Side-chain changes in a nanobody against a PadR regulator

The target is a PadR N-terminal domain-containing transcription regulator from Actinomycetota: MRKTHSLVQVAAALMEQPTARQWGYDLSQRAGVRSGVLYPTLARMLDEGWLTDGWEDSAAVRGKKRPPRRYYELTEKGCAELGAVLEAARRDARFTGMIGRFA

The starting nanobody, and first lead, is: QLQLVESGGGLVQAGGSLRLSCTASGRPFVMGWFRQGPGKEREFVARIIMLVGLIYYADSVKGRFTISRDNAKNTLYLQMNSLKSEDTAVYYCAAQSFDKERGRWIDESWGKGTRVTVSS

Backbone model:
């Protein structure tokens, strides 16, 4: 996948908590990208095998009047690939400030 | 579950330094340090993704703490410099492995912790 502003923003959000189940709304907020950009990016990561997805456990939504939510998880491959994206972005002035917490 | 053993905690004066160690029984994918101060919730300190080498620090310790590892000994280190009274806490090592057959992360393994006290 090509390095873009949106890819770097989504990669940074995912890699802040690389082993966590991540929800689309939360990712949108933490990455600073709107849903129209976020979900196509996640779909491509799924196609590349960088993410897997699943659904919230029905027990977790028991008594709540809403359906289970879709979550995303990084794979080992995804962590390696997004780690490389962030490392390359560190050397690129276009992405200054997006990745400052990563060393 | 991985077994994790921390060491290196103690009493140190403000401005001083300590180095914590954590030895893992296996080869974790992600290792990190968390801490819990008196009357506080456990908070993130630092994390390393072992294969990639990507390190992430909490803002409160960035520039003062350095995470590193010794691959031959399966040991993670936390070098703590310029210690402040607010760094007083029990420090916990945590680790996670990836289950390649199931395609998912195994639940975090935690050490028992090592106490750090920073006196003024």
């Amino acid at each position: 996948m090509r390095k873009t502003h949106s890819l770097v923003q989504v990669a940074a959000a995912l890699m802040e908590q690389p082993t966590a189940r991540q929800w689309g709304y939360d990712l949108s907020q933490r990455a600073g990208v709107r849903s129209g950009v976020l979900y196509p990016t996640l779909a491509r990561m799924l196609d590349e095998g960088w993410l897997t997805d699943g659904w919230e456990d029905s027990a977790a939504v028991r008594g709540k009047k809403r359906p289970p939510r879709r979550y995303y998880e990084l794979t080992e491959k995804g962590c390696a690939e997004l780690g490389a994206v962030l490392e390359a972005a560190r050397r690129d002035a276009r992405f200054t400030g997006m990745i400052g917490r990563f060393a | 579950q991985l077994q994790l053993v921390e060491s290196g905690g103690g009493l140190v004066q403000a401005g001083g330094s300590l180095r914590l160690s954590c030895t893992a029984s296996g080869r974790p994918f992600v290792m990190g340090w968390f801490r819990q101060g008196p009357g506080k919730e456990r908070e993130f300190v630092a994390r390393i993704i072992m294969l990639v080498g990507l390190i992430y620090y909490a803002d409160s310790v960035k520039g003062r703490f350095t995470i590193s590892r010794d691959n031959a000994k399966n040991t993670l280190y936390l070098q703590m410099n310029s210690l402040k009274s607010e760094d007083t806490a029990v420090y916990y090592c945590a680790a996670q492995s990836f289950d390649k057959e199931r395609g998912r992360w195994i639940d975090e393994s935690w050490g028992k912790g090592t106490r750090v006290t920073v006196s003024s």

The site includes the target's helical M15 and E16, neighbouring loop residues P18 and T19, a strand-to-helix stretch from E73 to E87, and the tail, G100 to A103. Numbering is sequential along each chain, without an antibody scheme, and every change is in the binder. All structures and effects come from computer modelling of the interface, not from measurement.

Assuming the I49Y variant were built, would it beat the starting design at binding?

Prediction: Probably not; it would fall short. I49, in the binder's CDR2, rests against target M15 and P18. Tyrosine may be too bulky here, though the variant cannot be placed reliably.

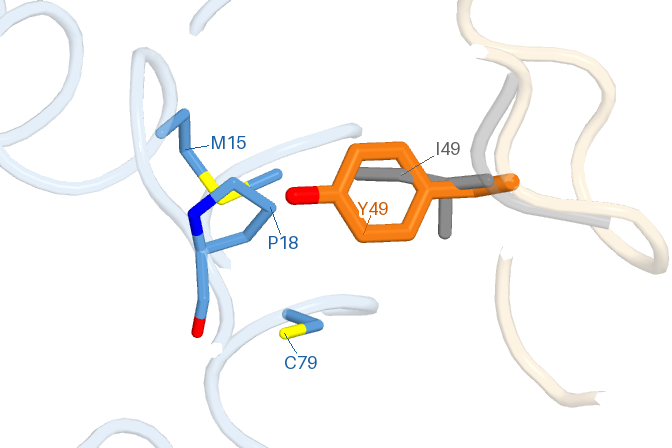
I49Y is overlaid on the earlier pose near target M15, P18 and C79, with the old side chain gray, the new orange and the target blue. Dashes in these pictures mark polar contacts in a single prediction; some don't hold up in repeat predictions, and the text doesn't count them.

Does R47E gain or lose affinity compared with the current lead?

Prediction: It loses affinity. Binder R47, at the edge of CDR2, hydrogen-bonds to the target's E16 backbone and touches P18. No dependable pose emerges, but glutamate cannot donate that bond and may be repelled by E16.

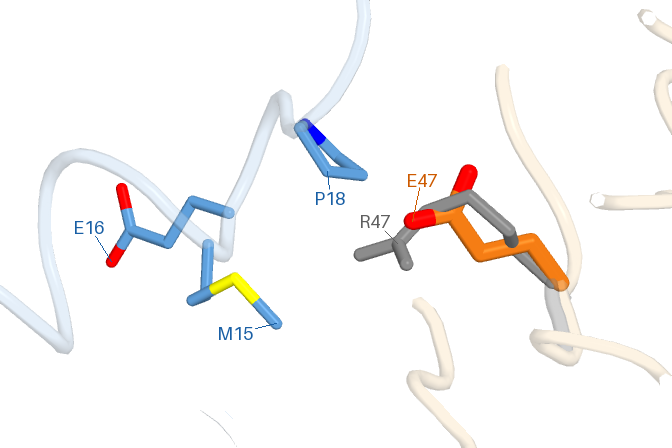
R47E is overlaid on the earlier pose beside target M15, E16 and P18.

Where does Y56Q stand relative to the current lead?

Prediction: Level with it, so the lead stays. Binder Y56, at CDR2's far end, contacts target E16, R101 and F102 and hydrogen-bonds to R101. Glutamine gives up R101 but bonds to the E16 backbone, plausibly an even trade.

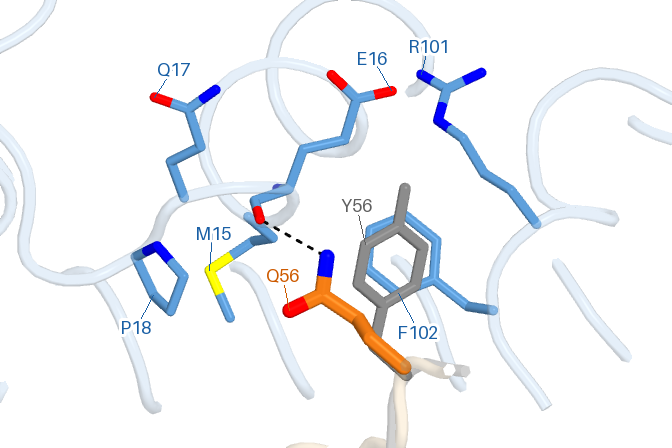
Y56Q appears with target E16, R101 and F102.

Is V52I/G53A/Y56S a better binder than the current lead?

Prediction: No, a poorer one. In CDR2, V52 only grazes target A80 and G83, and G53 grazes target A103. Serine may be too short to replace Y56, but the pose is uncertain and no change is isolated.

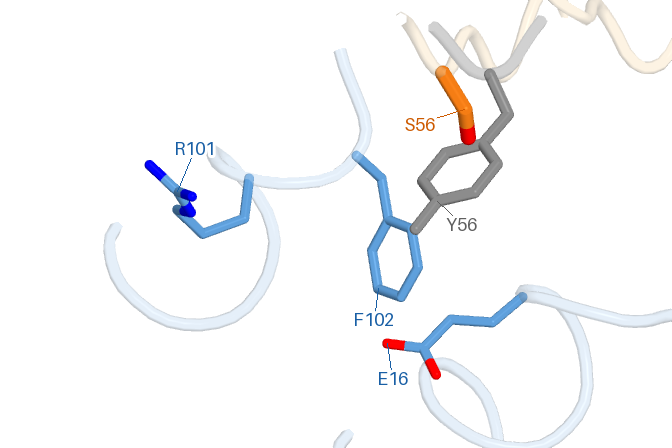
Y56S appears with target E16, R101 and F102.

Would K100E make the binder better?

Prediction: Probably not; it looks worse. K100, in the binder's CDR3, forms a salt bridge with target E76. The variant's placement is unclear, but reversing the charge presumably turns attraction into repulsion.

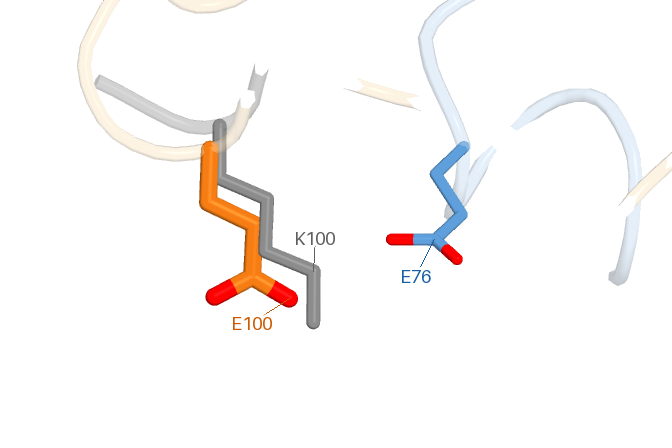
K100E appears with target E76.

Is F29M/F98D/G103L a better, worse or equivalent binder?

Prediction: Worse, with no trustworthy pose. F29 in CDR1 lies against target E76 and C79. In CDR3, F98 covers target T75 and E76, while G103 has no lasting contact. Aspartate near acidic E76 is one possible cause.

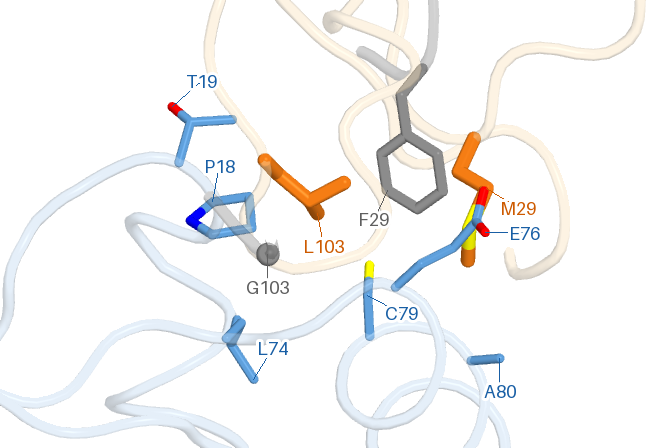
F29M and G103L appear with target T19, L74, E76 and C79.

If R47N/W105L were built, would it outbind the current lead?

Prediction: Probably not; it would fall short. W105 in CDR3 spans target T19, E73 and C79 and hydrogen-bonds to the L74 backbone. Leucine cannot make that bond, and asparagine may lack R47's reach to target E16. The new contacts are unresolved.

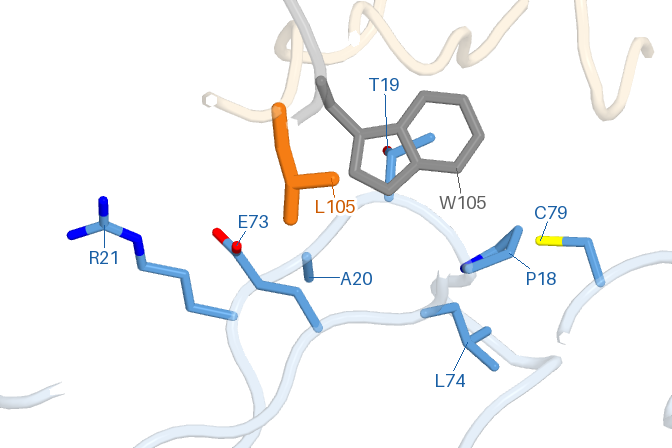
W105L appears with target T19, E73, L74 and C79.

Does I49S gain or lose affinity?

Prediction: It loses affinity and has no settled pose. Small, polar serine offers little to target M15 and P18. Since tyrosine also fares worse, the position seems to suit a medium-sized hydrophobic residue.

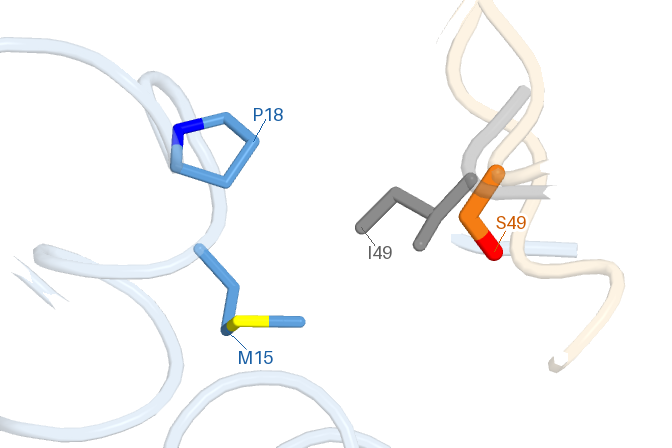
I49S is overlaid on the earlier pose beside target M15 and P18.

Where does F98N/W105K stand against the current lead?

Prediction: Behind it. Two CDR3 rings covering target T19 and the E73 to C79 stretch give way to polar side chains. Lost packing is a reasonable guess, with no reliable pose to check.

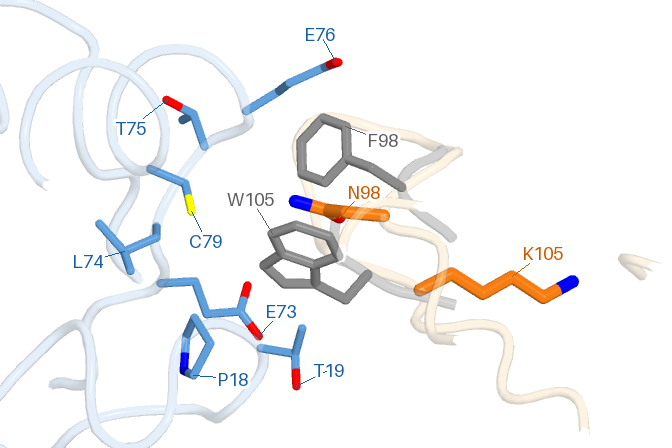
F98N and W105K appear with target T19, E73, T75 and E76.

Is F29Y/L54W/K100Y a better binder than the current lead?

Prediction: No, a poorer one, of uncertain placement. The lysine that pairs with target E76 is gone, and tryptophan may crowd target M15 and F102, where CDR2's L54 sits. Neither effect can be separated from the hydroxyl added at binder position 29.

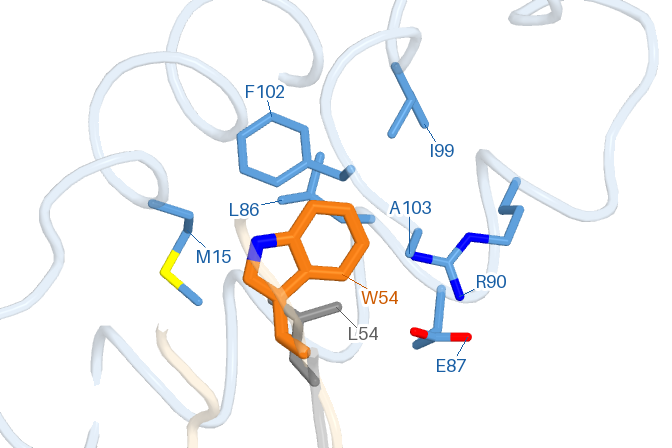
L54W appears with target M15, L86, E87 and F102.

Would F29L/I55L/R104T make the binder better?

Prediction: Probably, yes, by a wide margin, and it becomes the current lead. In CDR3, T104 hydrogen-bonds to target E73, which arginine only brushed. L55 in CDR2 keeps the backbone bond to target A103 and adds packing there. Binder L29 keeps target E76 but leaves C79, which binder I49 now reaches. The three changes share the credit.

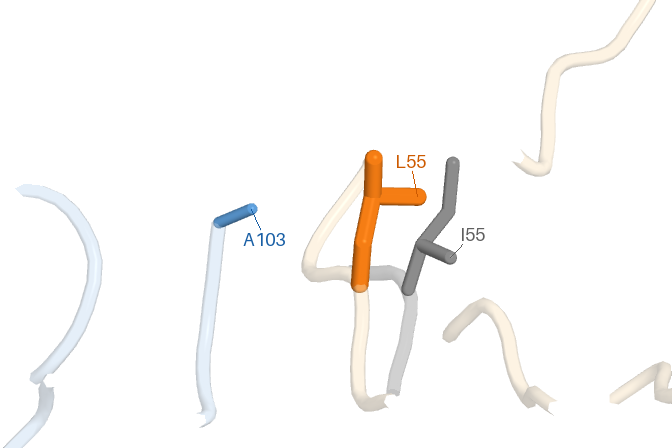
I55L appears with target A103.

Is Y56F a better, worse or equivalent binder?

Prediction: Worse. Phenylalanine touches target M15, E16 and F102 but loses the hydrogen bond and packing with R101. Binder I49 leaves target C79, and binder L51 replaces V52 against target A80. Since glutamine held level earlier, a polar tip may matter more than the ring.

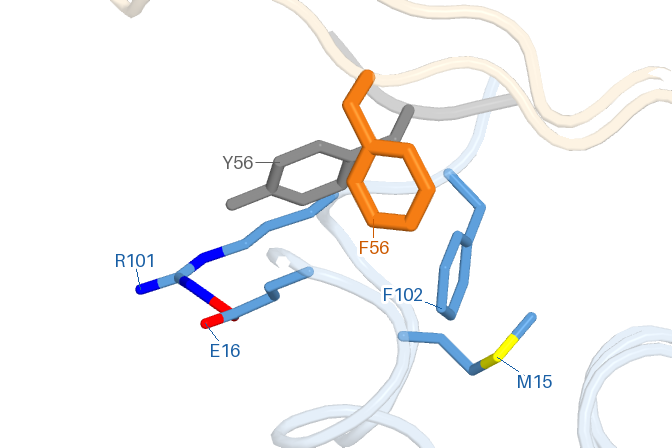
Y56F appears with target M15, E16, R101 and F102.

Assuming L29V were built, would it beat the current lead at binding?

Prediction: Most likely, yes, and it is carried forward. Valine, like leucine, touches target E76. Binder W105 gains contact with E76 and binder Y57 with target A103, although K100 loses its salt bridge. The smaller residue may let the interface settle closer.

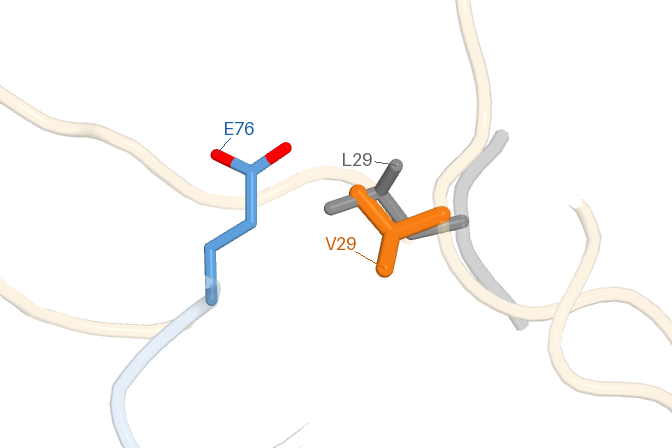
L29V appears with target E76.

Does L54K/F98H/W105Y gain or lose affinity?

Prediction: It loses a great deal, and the binder sits differently. Lysine abandons L54's contacts with target M15, L86, E87 and F102, and tyrosine holds none of W105's. H98 takes over the bond to the target's L74 backbone and adds C79, apparently too little to offset two lost hydrophobic anchors.

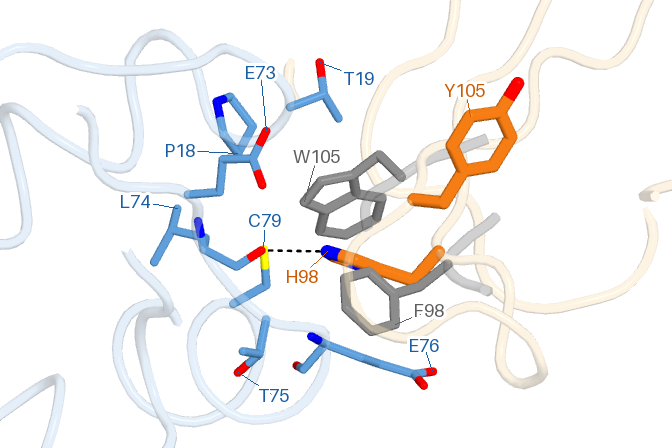
F98H and W105Y appear with target T19, L74, E76 and C79.

Where does L55T/F98Y stand against the current lead?

Prediction: Ahead, so both changes are kept. Y98 covers target T75 and E76 just as phenylalanine did, while T55 loses the backbone bond to target A103 and only skims the surface. These contacts do not explain the gain.

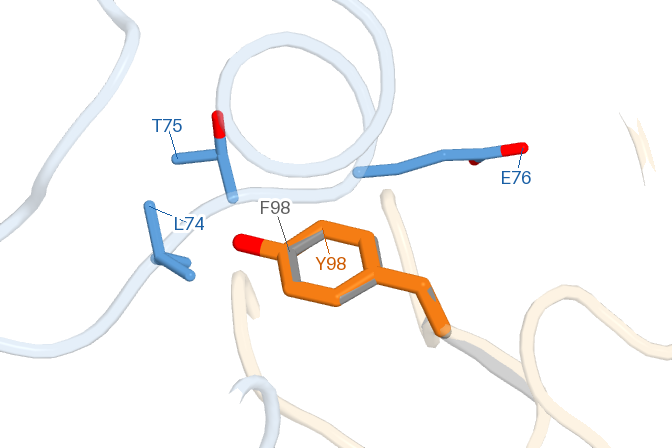
F98Y appears with target L74, T75 and E76.

Is V29Q/R47H/T104Y a better binder than the current lead?

Prediction: No, a far poorer one. Q29 adds a hydrogen bond to target E76, though binder W105 loses contact there. H47 keeps target P18 but lacks arginine's bonds to the M15 and E16 backbone, and Y104 drops the bond to target E73. The losses probably outweigh the new bond.

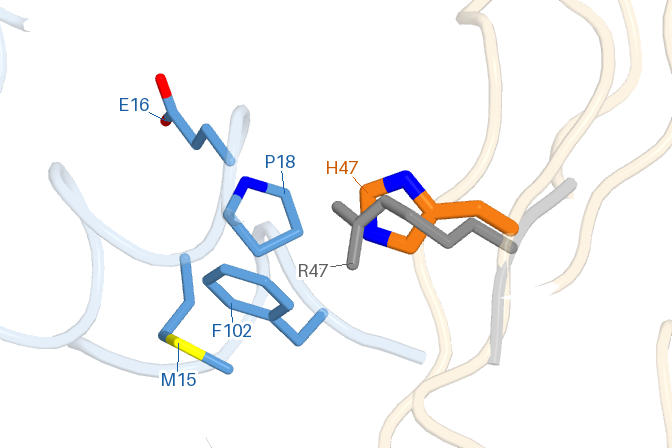
R47H appears with target M15, E16 and P18.

Would L54R/G103S/T104S make the binder better?

Prediction: Probably not; it looks much worse. R54 keeps target L86 but loses E87 and F102. S104 lets go of target E73, and S103, like glycine, scarcely meets the target. Binder Y56 shifts from target R101 to M15, and binder R47 and I49 lose contacts. As with lysine, charge at 54 may suit this largely hydrophobic patch poorly, though neither is tested alone.

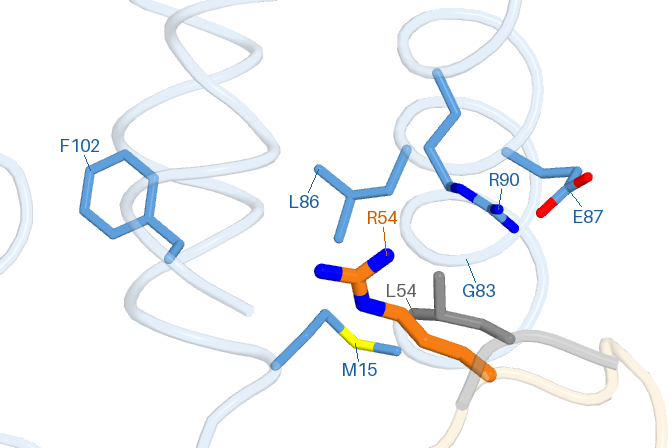
L54R appears with target M15, L86, E87 and F102.

Is Q96S/Y98T/W105R a better, worse or equivalent binder?

Prediction: Far worse, with no credible pose. CDR3's Q96 touches and hydrogen-bonds to target T19, which serine may not reach. Removing the rings at 98 and 105 probably costs much of the loop's packing too.

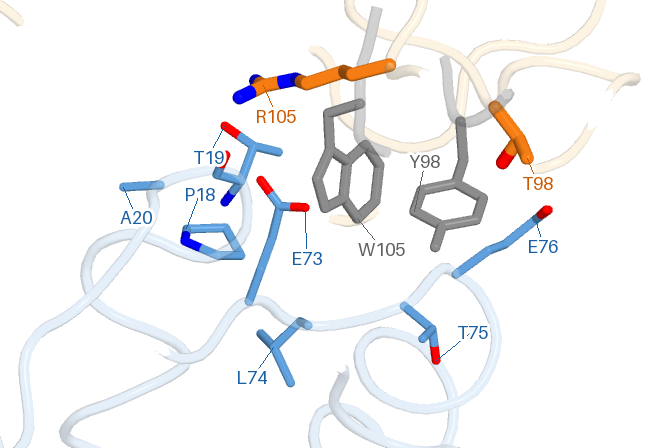
Y98T and W105R are overlaid on the earlier pose near target T19, E73, T75 and E76.

The best design overall carries F29V/I55T/F98Y/R104T and is predicted to bind far better than the start, with a confidently modelled interface: QLQLVESGGGLVQAGGSLRLSCTASGRPVVMGWFRQGPGKEREFVARIIMLVGLTYYADSVKGRFTISRDNAKNTLYLQMNSLKSEDTAVYYCAAQSYDKERGTWIDESWGKGTRVTVSS

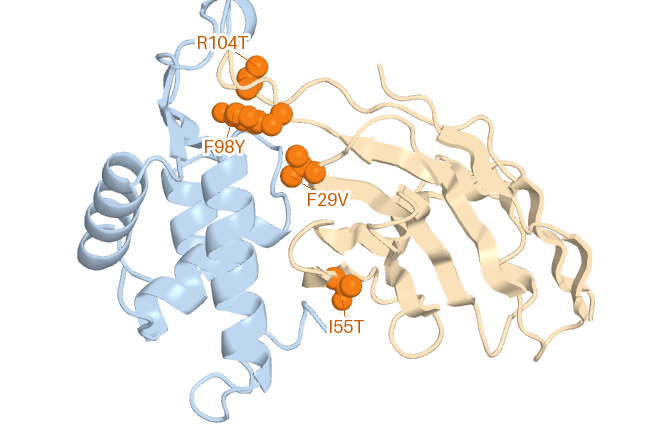
The final complex shows the target in pale blue and the binder in pale orange, with side chains that differ from the start as orange spheres.

For this target, the predictions favor hydrophobic packing edged by hydrogen bonds. Around CDR2, that means aliphatic I49 against target M15, P18 and C79, aliphatic L54 against target L86, E87 and F102, and the long donor R47 reaching the target's M15 and E16 backbone. Binder position 56 seems to prefer a long, polar-tipped side chain, although Y56 makes no hydrogen bond in the final model.

Around target E76, they favor a compact valine at binder position 29, an aromatic ring at 98 and a positive K100. Binder W105 spans target T19 to C79 and bonds to the L74 backbone, while the binder's polar Q96 and T104 bond to target T19 and E73, respectively.

They disfavor glutamate at 47 or 100, tyrosine or serine at 49, and phenylalanine at 56. Charge or extra bulk at 54 and replacement of W105 also look best avoided, though that evidence comes only from combined changes.